# Greasy Patches Among Charges: Questions at a Thioesterase Surface

How does a small protein hold a surface that is oily in one place and charged in the next? Nonpolar side chains want nonpolar neighbors, while each charge wants a partner of opposite sign. The target here is a thioesterase from Pseudomonadota, a member of a broad class of enzymes that cleave thioester bonds. The binder is a 73-residue minibinder. Structures and binding outcomes alike are computed here; none has been measured.

Target sequence: MTAVSKDRHLVYTCHLPIRWGDMDAYGHVNNAMYFRYMEEARVQMVADWGAADIAAQHEGPVVITAGCTFLKSVVYPNNMRIDCYVGEPGRSSIMSYYELYASSDPEHMVCEGYAKIVWVDHREARSIAIPEKILETIVKRKV

Starting binder sequence: QRLMEVDAAFSDGPWARLLERNGLADEANRRAFAEVMAEVARDFRAQNGDGEEADEELYRLLKRVANEWVRSH

Structure prediction before any mutation:
Amino acid sequence: MTAVSKDRHLVYTCHLPIRWGDMDAYGHVNNAMYFRYMEEARVQMVADWGAADIAAQHEGPVVITAGCTFLKSVVYPNNMRIDCYVGEPGRSSIMSYYELYASSDPEHMVCEGYAKIVWVDHREARSIAIPEKILETIVKRKV
Amino acid sequence: QRLMEVDAAFSDGPWARLLERNGLADEANRRAFAEVMAEVARDFRAQNGDGEEADEELYRLLKRVANEWVRSH
């Protein structure tokens, strides 16, 4: 059932400051901001693979499925650590997973998330194989 | 502690570019867009599951939904 979660490999860690403006009127980081933290981590991870979105090529990665679970409130001042994992790549896709920890309580995850990334040809609206160079780079990033 | 599950955001890459070129890249629109896209993806997965063919069909569906959403906003 959940055996897939045991096949995850850490490939990137992102650190972001929590800003005062990230908090809502109730004094905690707005839940929407957790998506922004995961988005930034994903953008950095994908760029680190050499797979950053390149409009001129009309091919590239796209997220088609994503979700998250909020576990614990966070307040400013703080820093967020996002550990990014991947599962086993398919021909055109890879699952990514995110664990978020606040520096004020680094032993307890505050949020976890996932996103399925698919390589596509935007003009033809078709999935394409993950480029071999990208796959090789992902393997080199596994911790 | 409070637990919350949400099918999440479609707010980077080509989705972000689509919103930006249509003048809809502010936080309120990004959130509304992401909620619609996440719901579509969740419902599709419930009916069609996973796999390469399903992923491709979902990508095409998401493109259609995204384009219609930006036209109506």

On the target, Val62, Ile64, Phe35 and Phe70 offer nonpolar surface. Around them lie the basic Arg36, Arg42, Arg91 and Lys116 and the acidic Glu39 and Asp53. The binder meets them with an N-terminal loop and strand followed by three helices. Each variant below is compared with the current lead, which at first is the starting binder.

## 1. F10M/Y59H

Must these two positions be aromatic? Binder Phe10, in a loop, packs against target Ile64. Binder Tyr59, in helix 3, packs on target Val62, Val120 and Ala125 and hydrogen-bonds to His122. The variant is predicted to bind far worse, and the current lead stays. The model finds no reliable placement for it, so there are no new contacts to read. Histidine's greater polarity may suit that nonpolar patch poorly, but the mutations were made together.

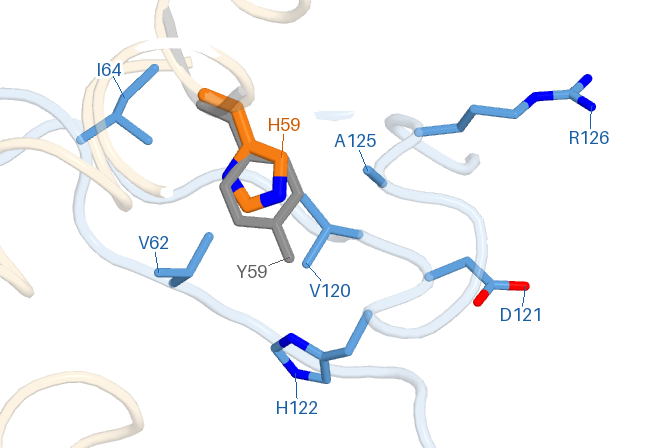
Y59H laid onto the earlier design's pose, with the old side chain in gray, the new one in orange and target residues, including Val62, Val120, His122 and Ala125, in blue. Throughout, dashed lines are the polar contacts of just the one model drawn; some don't hold up in repeat predictions, and the text doesn't count them.

## 2. D55E/L58E

What if helix 3 carries more acid? Binder Asp55 packs on target Ile64, Lys116 and Val118 and forms a salt bridge with Lys116; binder Leu58 packs on Ile64. This variant is a far poorer predicted binder, so the lead is unchanged. Again the modelled complex is too uncertain to interpret. One plausible cause is the charge that L58E brings to nonpolar Ile64, though D55E could contribute.

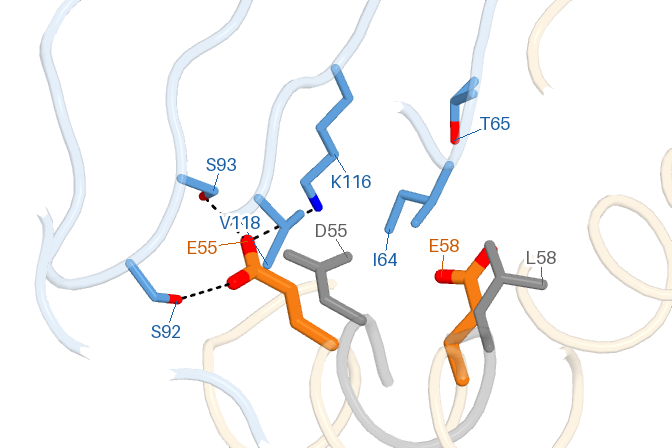
Close-up of D55E and L58E beside target Ile64, Ser93, Lys116 and Val118.

## 3. L3I/E52A

Can the edges of the interface be simplified? Binder Leu3, in the N-terminal loop, packs on target Thr69 and Leu71. Binder Glu52, in helix 3, packs on Arg91 and pairs with its charge. Together the mutations are predicted to impair binding, and the current lead holds. Ile3 keeps only Leu71, while Ala52 has no lasting contact. The lost charge pair with Arg91 probably matters, but the shared test cannot prove it.

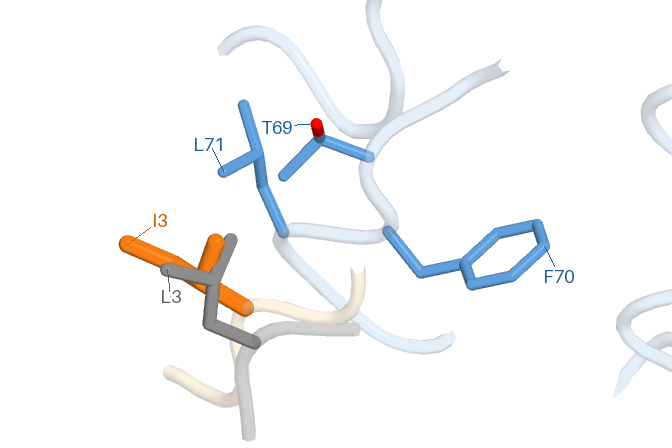
Close-up of L3I beside target Thr69, Phe70 and Leu71.

## 4. G13A/D55E

Does D55E fare differently with a gentler companion? Binder Gly13, in a loop, makes only marginal contact with target Asp53; Asp55 still packs on Ile64, Lys116 and Val118 and pairs with Lys116. Predicted binding is far worse, and the lead remains in place. No dependable pose emerges. Glutamate keeps the charge but is longer, which may be awkward here; G13A remains a possible contributor.

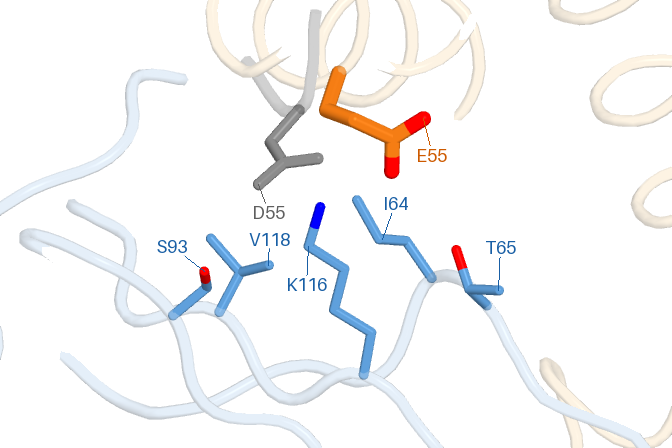
Close-up of D55E beside target Ile64, Ser93, Lys116 and Val118.

## 5. E52D/D55R

What happens when one acid is shortened and another becomes a base? In the lead, binder Glu52 packs on and pairs with target Arg91, while Asp55 pairs with Lys116 and packs on Ile64, Lys116 and Val118. The variant is predicted to impair binding severely, so it is not carried forward. Its placement cannot be trusted. Arginine near Lys116 would set like charges together, a likely difficulty, although E52D is not cleared by this test.

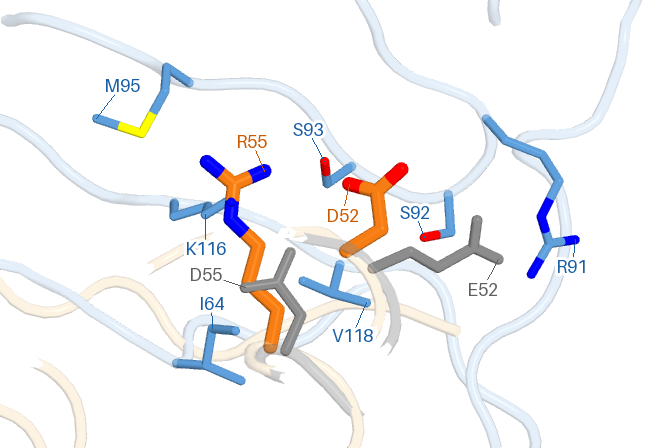
D55R and E52D laid onto the earlier design's pose, near target Ile64, Arg91, Ser93 and Lys116.

## 6. R30K/E52G

Can one base replace another while an acid disappears? Binder Arg30, in helix 2, lies near target Arg36, a like charge. Glu52 packs on Arg91 and forms a salt bridge with it. The result is a far poorer predicted binder, and the current lead survives. The model gives no clear account of the new contacts. Glycine has no side chain to pair with Arg91, a reasonable suspicion, but R30K changed too.

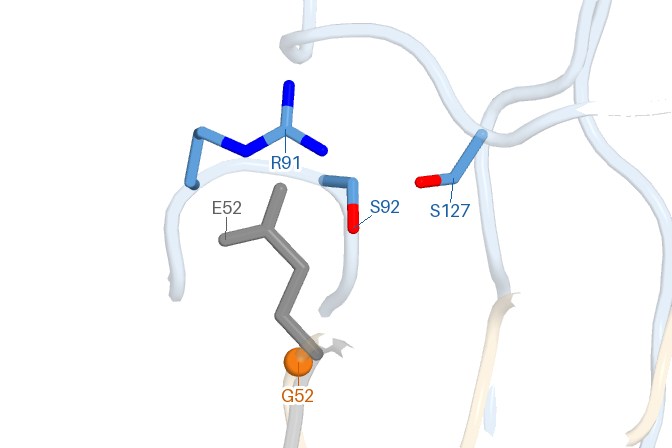
Close-up of E52G beside target Arg91, Ser92 and Ser127.

## 7. A8G/E52D

And if the acid at 52 is shortened rather than removed? Glu52 packs on and pairs with target Arg91; binder Ala8, in a loop, packs on Phe35 and Ala66. This variant is predicted to improve binding and becomes the current lead. Asp52 keeps the salt bridge, while Gly8 has only a slight contact with Phe35. Keeping the negative charge fits the result, but the contacts do not explain the gain or divide it between the mutations.

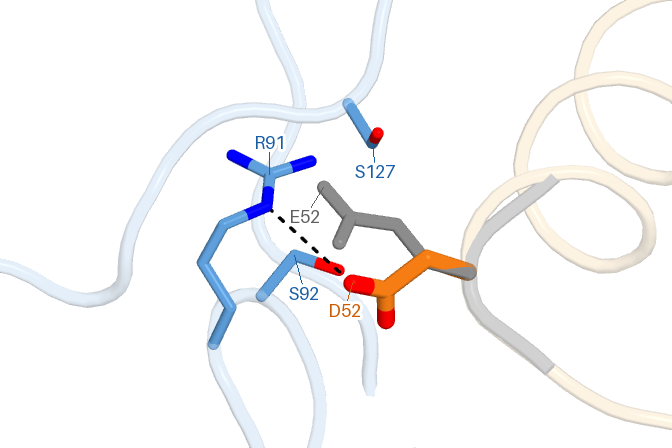
Close-up of E52D beside target Arg91, Ser92 and Ser127.

## 8. D55Q

With nothing else altered, can binder Asp55 become a longer, neutral amide? In the lead it packs on target Ile64, Lys116 and Val118 and pairs with Lys116. The mutation alone makes predicted binding far worse, and the lead does not change. Its pose is unreliable. Because glutamate, also longer but still charged, appeared in two losing variants, added length is a likelier problem than lost charge.

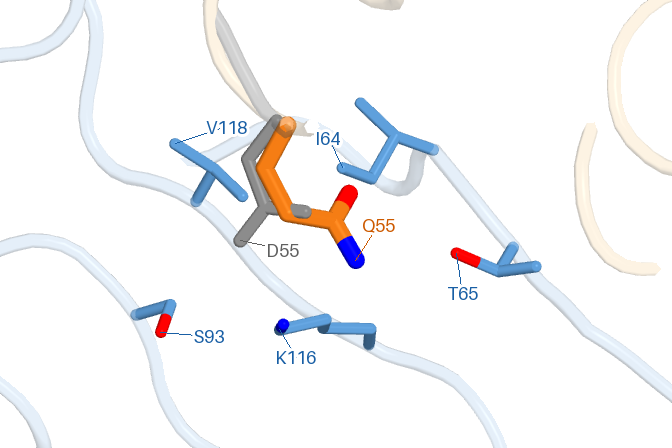
D55Q laid onto the earlier design's pose, near target Ile64, Thr65, Ser93, Lys116 and Val118.

## 9. D12E/Y59R

How much charge will these two positions accept? Binder Asp12, in a loop, pairs with target Arg42, packs on Glu39 and Val43, and makes a backbone hydrogen bond to Glu39, whose like charge is close. Tyr59 packs on Val62, Val120 and Ala125 and hydrogen-bonds to His122. Binding is predicted to be far worse, leaving the current lead intact. No convincing arrangement appears. A charged Arg59 probably suits the nonpolar patch badly, though D12E may share the blame.

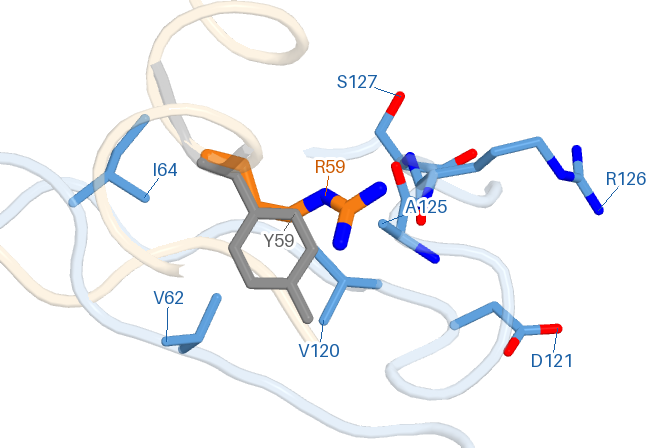
Y59R laid onto the earlier design's pose, near target Val62, Val120, Ala125 and Arg126.

## 10. E27P/D55P

Could proline stand in for an acid in two helices? Binder Glu27, in helix 2, pairs with target Arg36. Asp55, in helix 3, pairs with Lys116 and packs on Ile64, Lys116 and Val118. The variant is a far poorer predicted binder and is set aside. The model cannot place it with assurance. Proline offers no polar side-chain group to either base, which may hurt, but the test does not separate the two sites.

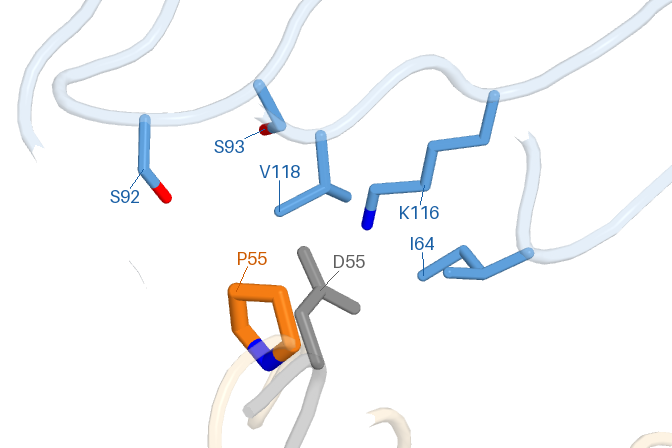
Close-up of D55P beside target Ile64, Ser93, Lys116 and Val118.

## 11. E27Q/R60Q

What if both charges become neutral amides? Glu27 pairs with target Arg36; binder Arg60, in helix 3, packs on Ala125 and hydrogen-bonds to its backbone. Predicted binding drops sharply, and the lead stands. Gln27 has only a faint contact with Ala32, while Gln60 keeps the hydrogen bond but not the packing. Elsewhere, binder Arg17 loses its salt bridge with Asp53, and Tyr59 and Lys63 lose hydrogen bonds to His122. New contacts from Asp55 to Ser93 and from Tyr59 to Ile64 do not compensate. Losing the charge pair at Arg36 may contribute.

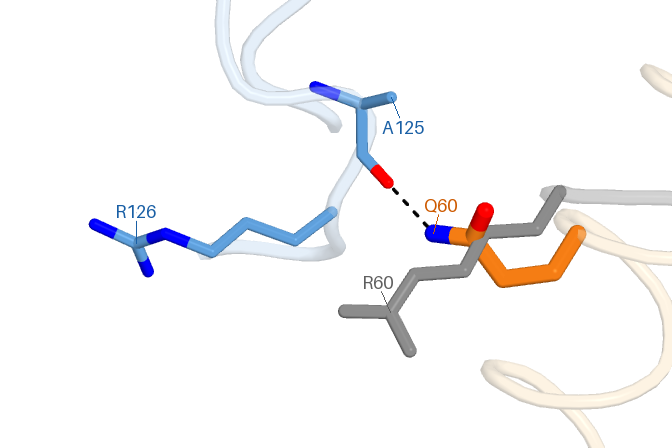
Close-up of R60Q beside target Ala125 and Arg126.

## 12. P14V/L62I

Are nonpolar residues interchangeable? Binder Pro14, in helix 1, packs on target Val62 and His122; binder Leu62, in helix 3, packs on Ile64. The pair is predicted to bind worse, so the current lead remains. Val14 touches Ile54 and Val62 but not His122, and Ile62 still packs on Ile64. Binder Trp15 also loses its packing on Val62, a possible reason for the decline, without showing which mutation caused it.

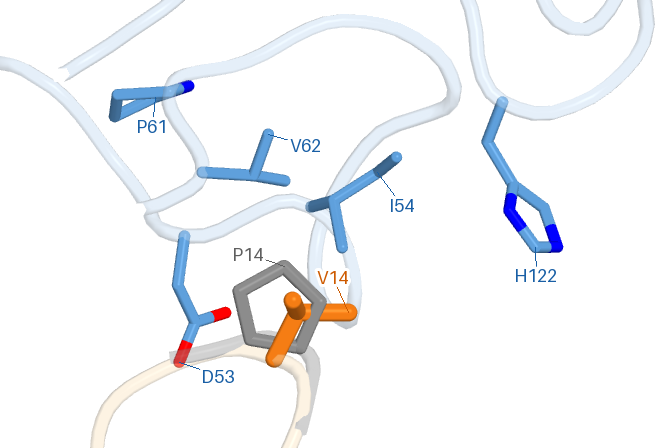
Close-up of P14V beside target Ile54, Val62 and His122.

## 13. V6A/P14F

Would a smaller strand residue and a larger helix residue work together? Binder Val6 has only slight contact with target Phe35 and Gly67 in the lead, while Pro14 packs on Val62 and His122. The variant is a poorer predicted binder and is not adopted. Yet Ala6 packs on Phe35 and Phe70 and shares a backbone hydrogen bond with Cys68, and Phe14 keeps both of proline's contacts. These contacts do not explain the loss.

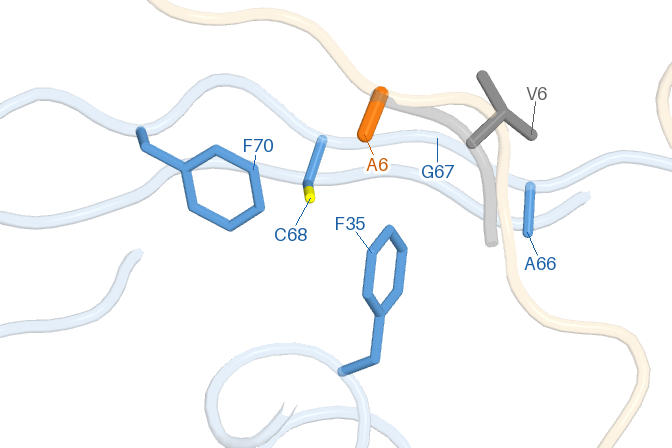
Close-up of V6A beside target Phe35, Gly67, Cys68 and Phe70.

## 14. Y59F

Does binder Tyr59 need its hydroxyl? It hydrogen-bonds to target His122, and its ring packs on Val62, Val120 and Ala125. Removing that group is predicted to improve binding, and Y59F joins the current lead. Phe59 packs on the same three residues and on His122, without the hydrogen bond. Binder Arg30 also gains packing on Arg36. A fully nonpolar ring probably suits this largely nonpolar patch, and here the mutation stands alone.

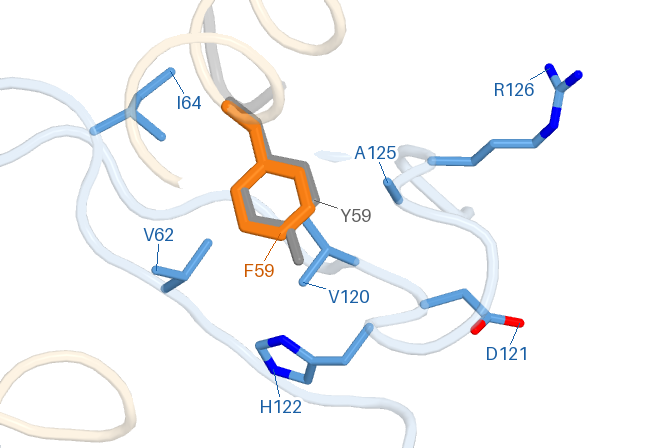
Close-up of Y59F beside target Val62, Val120, His122 and Ala125.

## 15. G8I

Can the loop at position 8 take a bulky side chain? In the lead, binder Gly8 shares a backbone-to-backbone hydrogen bond with target Ala66. The single mutation is predicted to impair binding severely, so glycine is retained. Ile8 packs on Phe35 and Ala66, but the backbone bond is gone, and neighboring Ala9 no longer packs on Phe35. The likely cost is isoleucine's bulk.

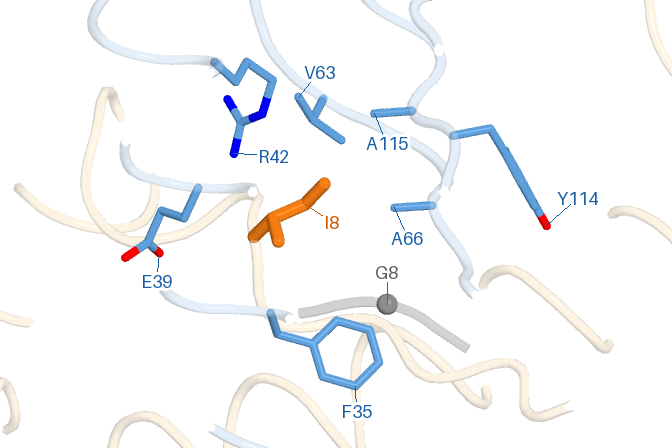
Close-up of G8I, with the old binder laid onto the new pose, near target Phe35, Ala66 and Ala115.

## 16. S11L/D55N

What if Asp55 becomes neutral without growing longer? It packs on target Ile64, Lys116 and Val118 and pairs with Lys116; binder Ser11, in a loop, hydrogen-bonds to Glu39. The variant is a better predicted binder and becomes the current lead. Asn55 keeps the packing and hydrogen-bonds to Ser93 and Lys116, while Leu11 makes a backbone hydrogen bond to Glu39. Phe10 shifts from Ile64 and Thr65 toward Phe35, Met38 and Glu39, and Ala9 loses Phe35. Asparagine's compact polar group plausibly helps, but S11L may deserve some or all of the credit.

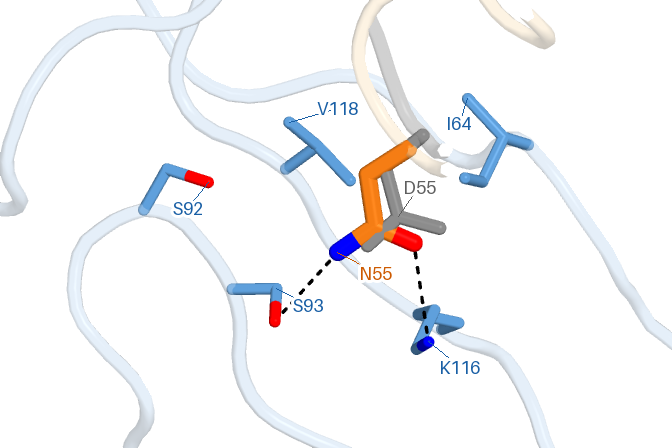
Close-up of D55N beside target Ile64, Ser93, Lys116 and Val118.

## 17. R17H

Will histidine do the work of arginine in helix 1? Binder Arg17 pairs with target Asp53 and packs on Ala55. Alone, this mutation is predicted to make binding worse, and the current lead keeps Arg17. His17 has no stable contact, and Phe10 loses its packing on Tyr98. Histidine is less reliably charged than arginine, so the lost pairing with Asp53 is a sensible explanation.

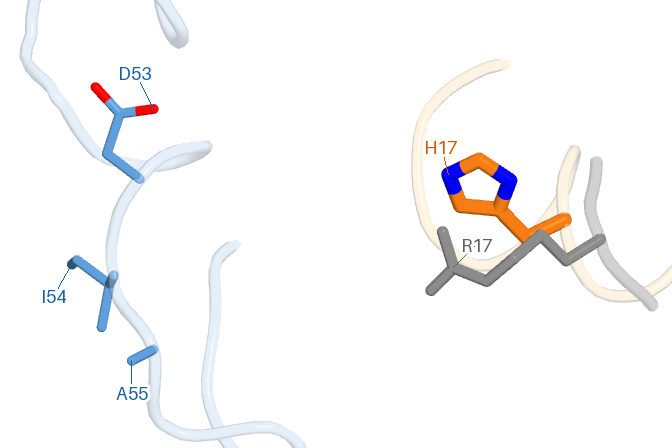
Close-up of R17H beside target Asp53, Ile54 and Ala55.

## 18. M4F/F10W

Do larger aromatic rings suit these two positions? Binder Met4, in the strand, packs on target Phe70 and shares a backbone hydrogen bond with it. Phe10 now packs on Phe35, Met38, Glu39, Arg42, Val63, Ala66, Tyr98 and Ala115. The variant is predicted to bind worse, so the lead is kept. Phe4 preserves both interactions; Trp10 loses Val63 and Tyr98 but gains Gly67, Cys68, Gly113 and Tyr114. New contacts are no guarantee of a better predicted binder, and these leave the loss unexplained.

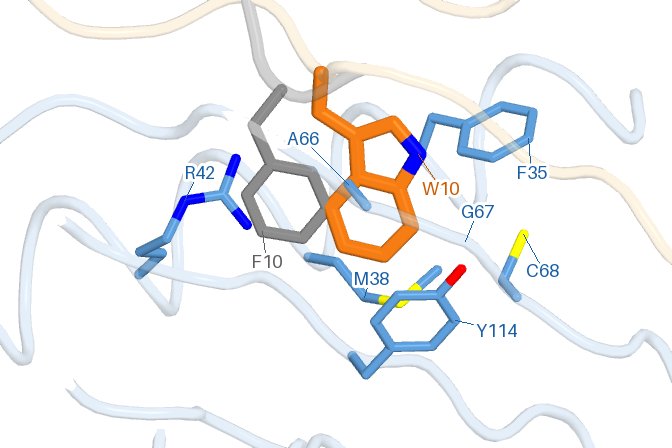
Close-up of F10W beside target Phe35, Met38, Arg42, Cys68 and Tyr114.

## What does this target want?

The overall best is the lead carrying A8G/S11L/E52D/D55N/Y59F, a far better predicted binder than the start.

Final binder sequence: QRLMEVDGAFLDGPWARLLERNGLADEANRRAFAEVMAEVARDFRAQNGDGDEANEELFRLLKRVANEWVRSH

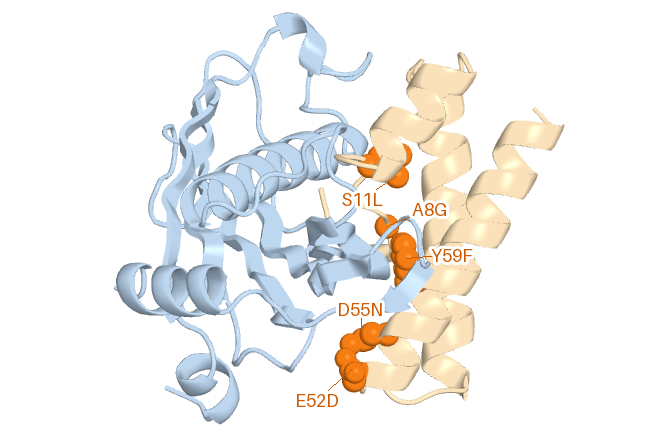
The whole final complex, with the target in pale blue, the binder in pale orange and the side chains that differ from the start as orange spheres.

Which positions carry the interface? In the model, binder Phe59 covers target Val62, Val120 and Ala125. The predictions favor a nonpolar aromatic ring there; histidine and arginine appeared only in losing pairs. Phe10 fills another largely nonpolar region, and neither methionine nor tryptophan improved on it, though both were tested with partners.

Where is polarity useful? Position 55 favors a short polar side chain near Lys116 and Ser93. Gln55 lost on its own, and longer Glu55 and Arg55 lost in company. Asn55 came with S11L, so its own benefit is unproven. At position 52, a short acid facing Arg91 fits the predictions, while alanine and glycine were in losing variants. The predictions also favor keeping Arg17 to meet Asp53. Glu27, opposite Arg36, looks worth keeping too, though both of its replacements were tested with other mutations.

What is best avoided? The predictions speak against bulk at position 8, where isoleucine lost alone and glycine retains a backbone bond to Ala66. They also offer no support for replacing Pro14 with valine or phenylalanine, though neither was tested alone. The broad lesson the predictions favor is to match nonpolar surface with nonpolar side chains, give charges suitable partners, and not assume that a larger side chain will improve predicted binding.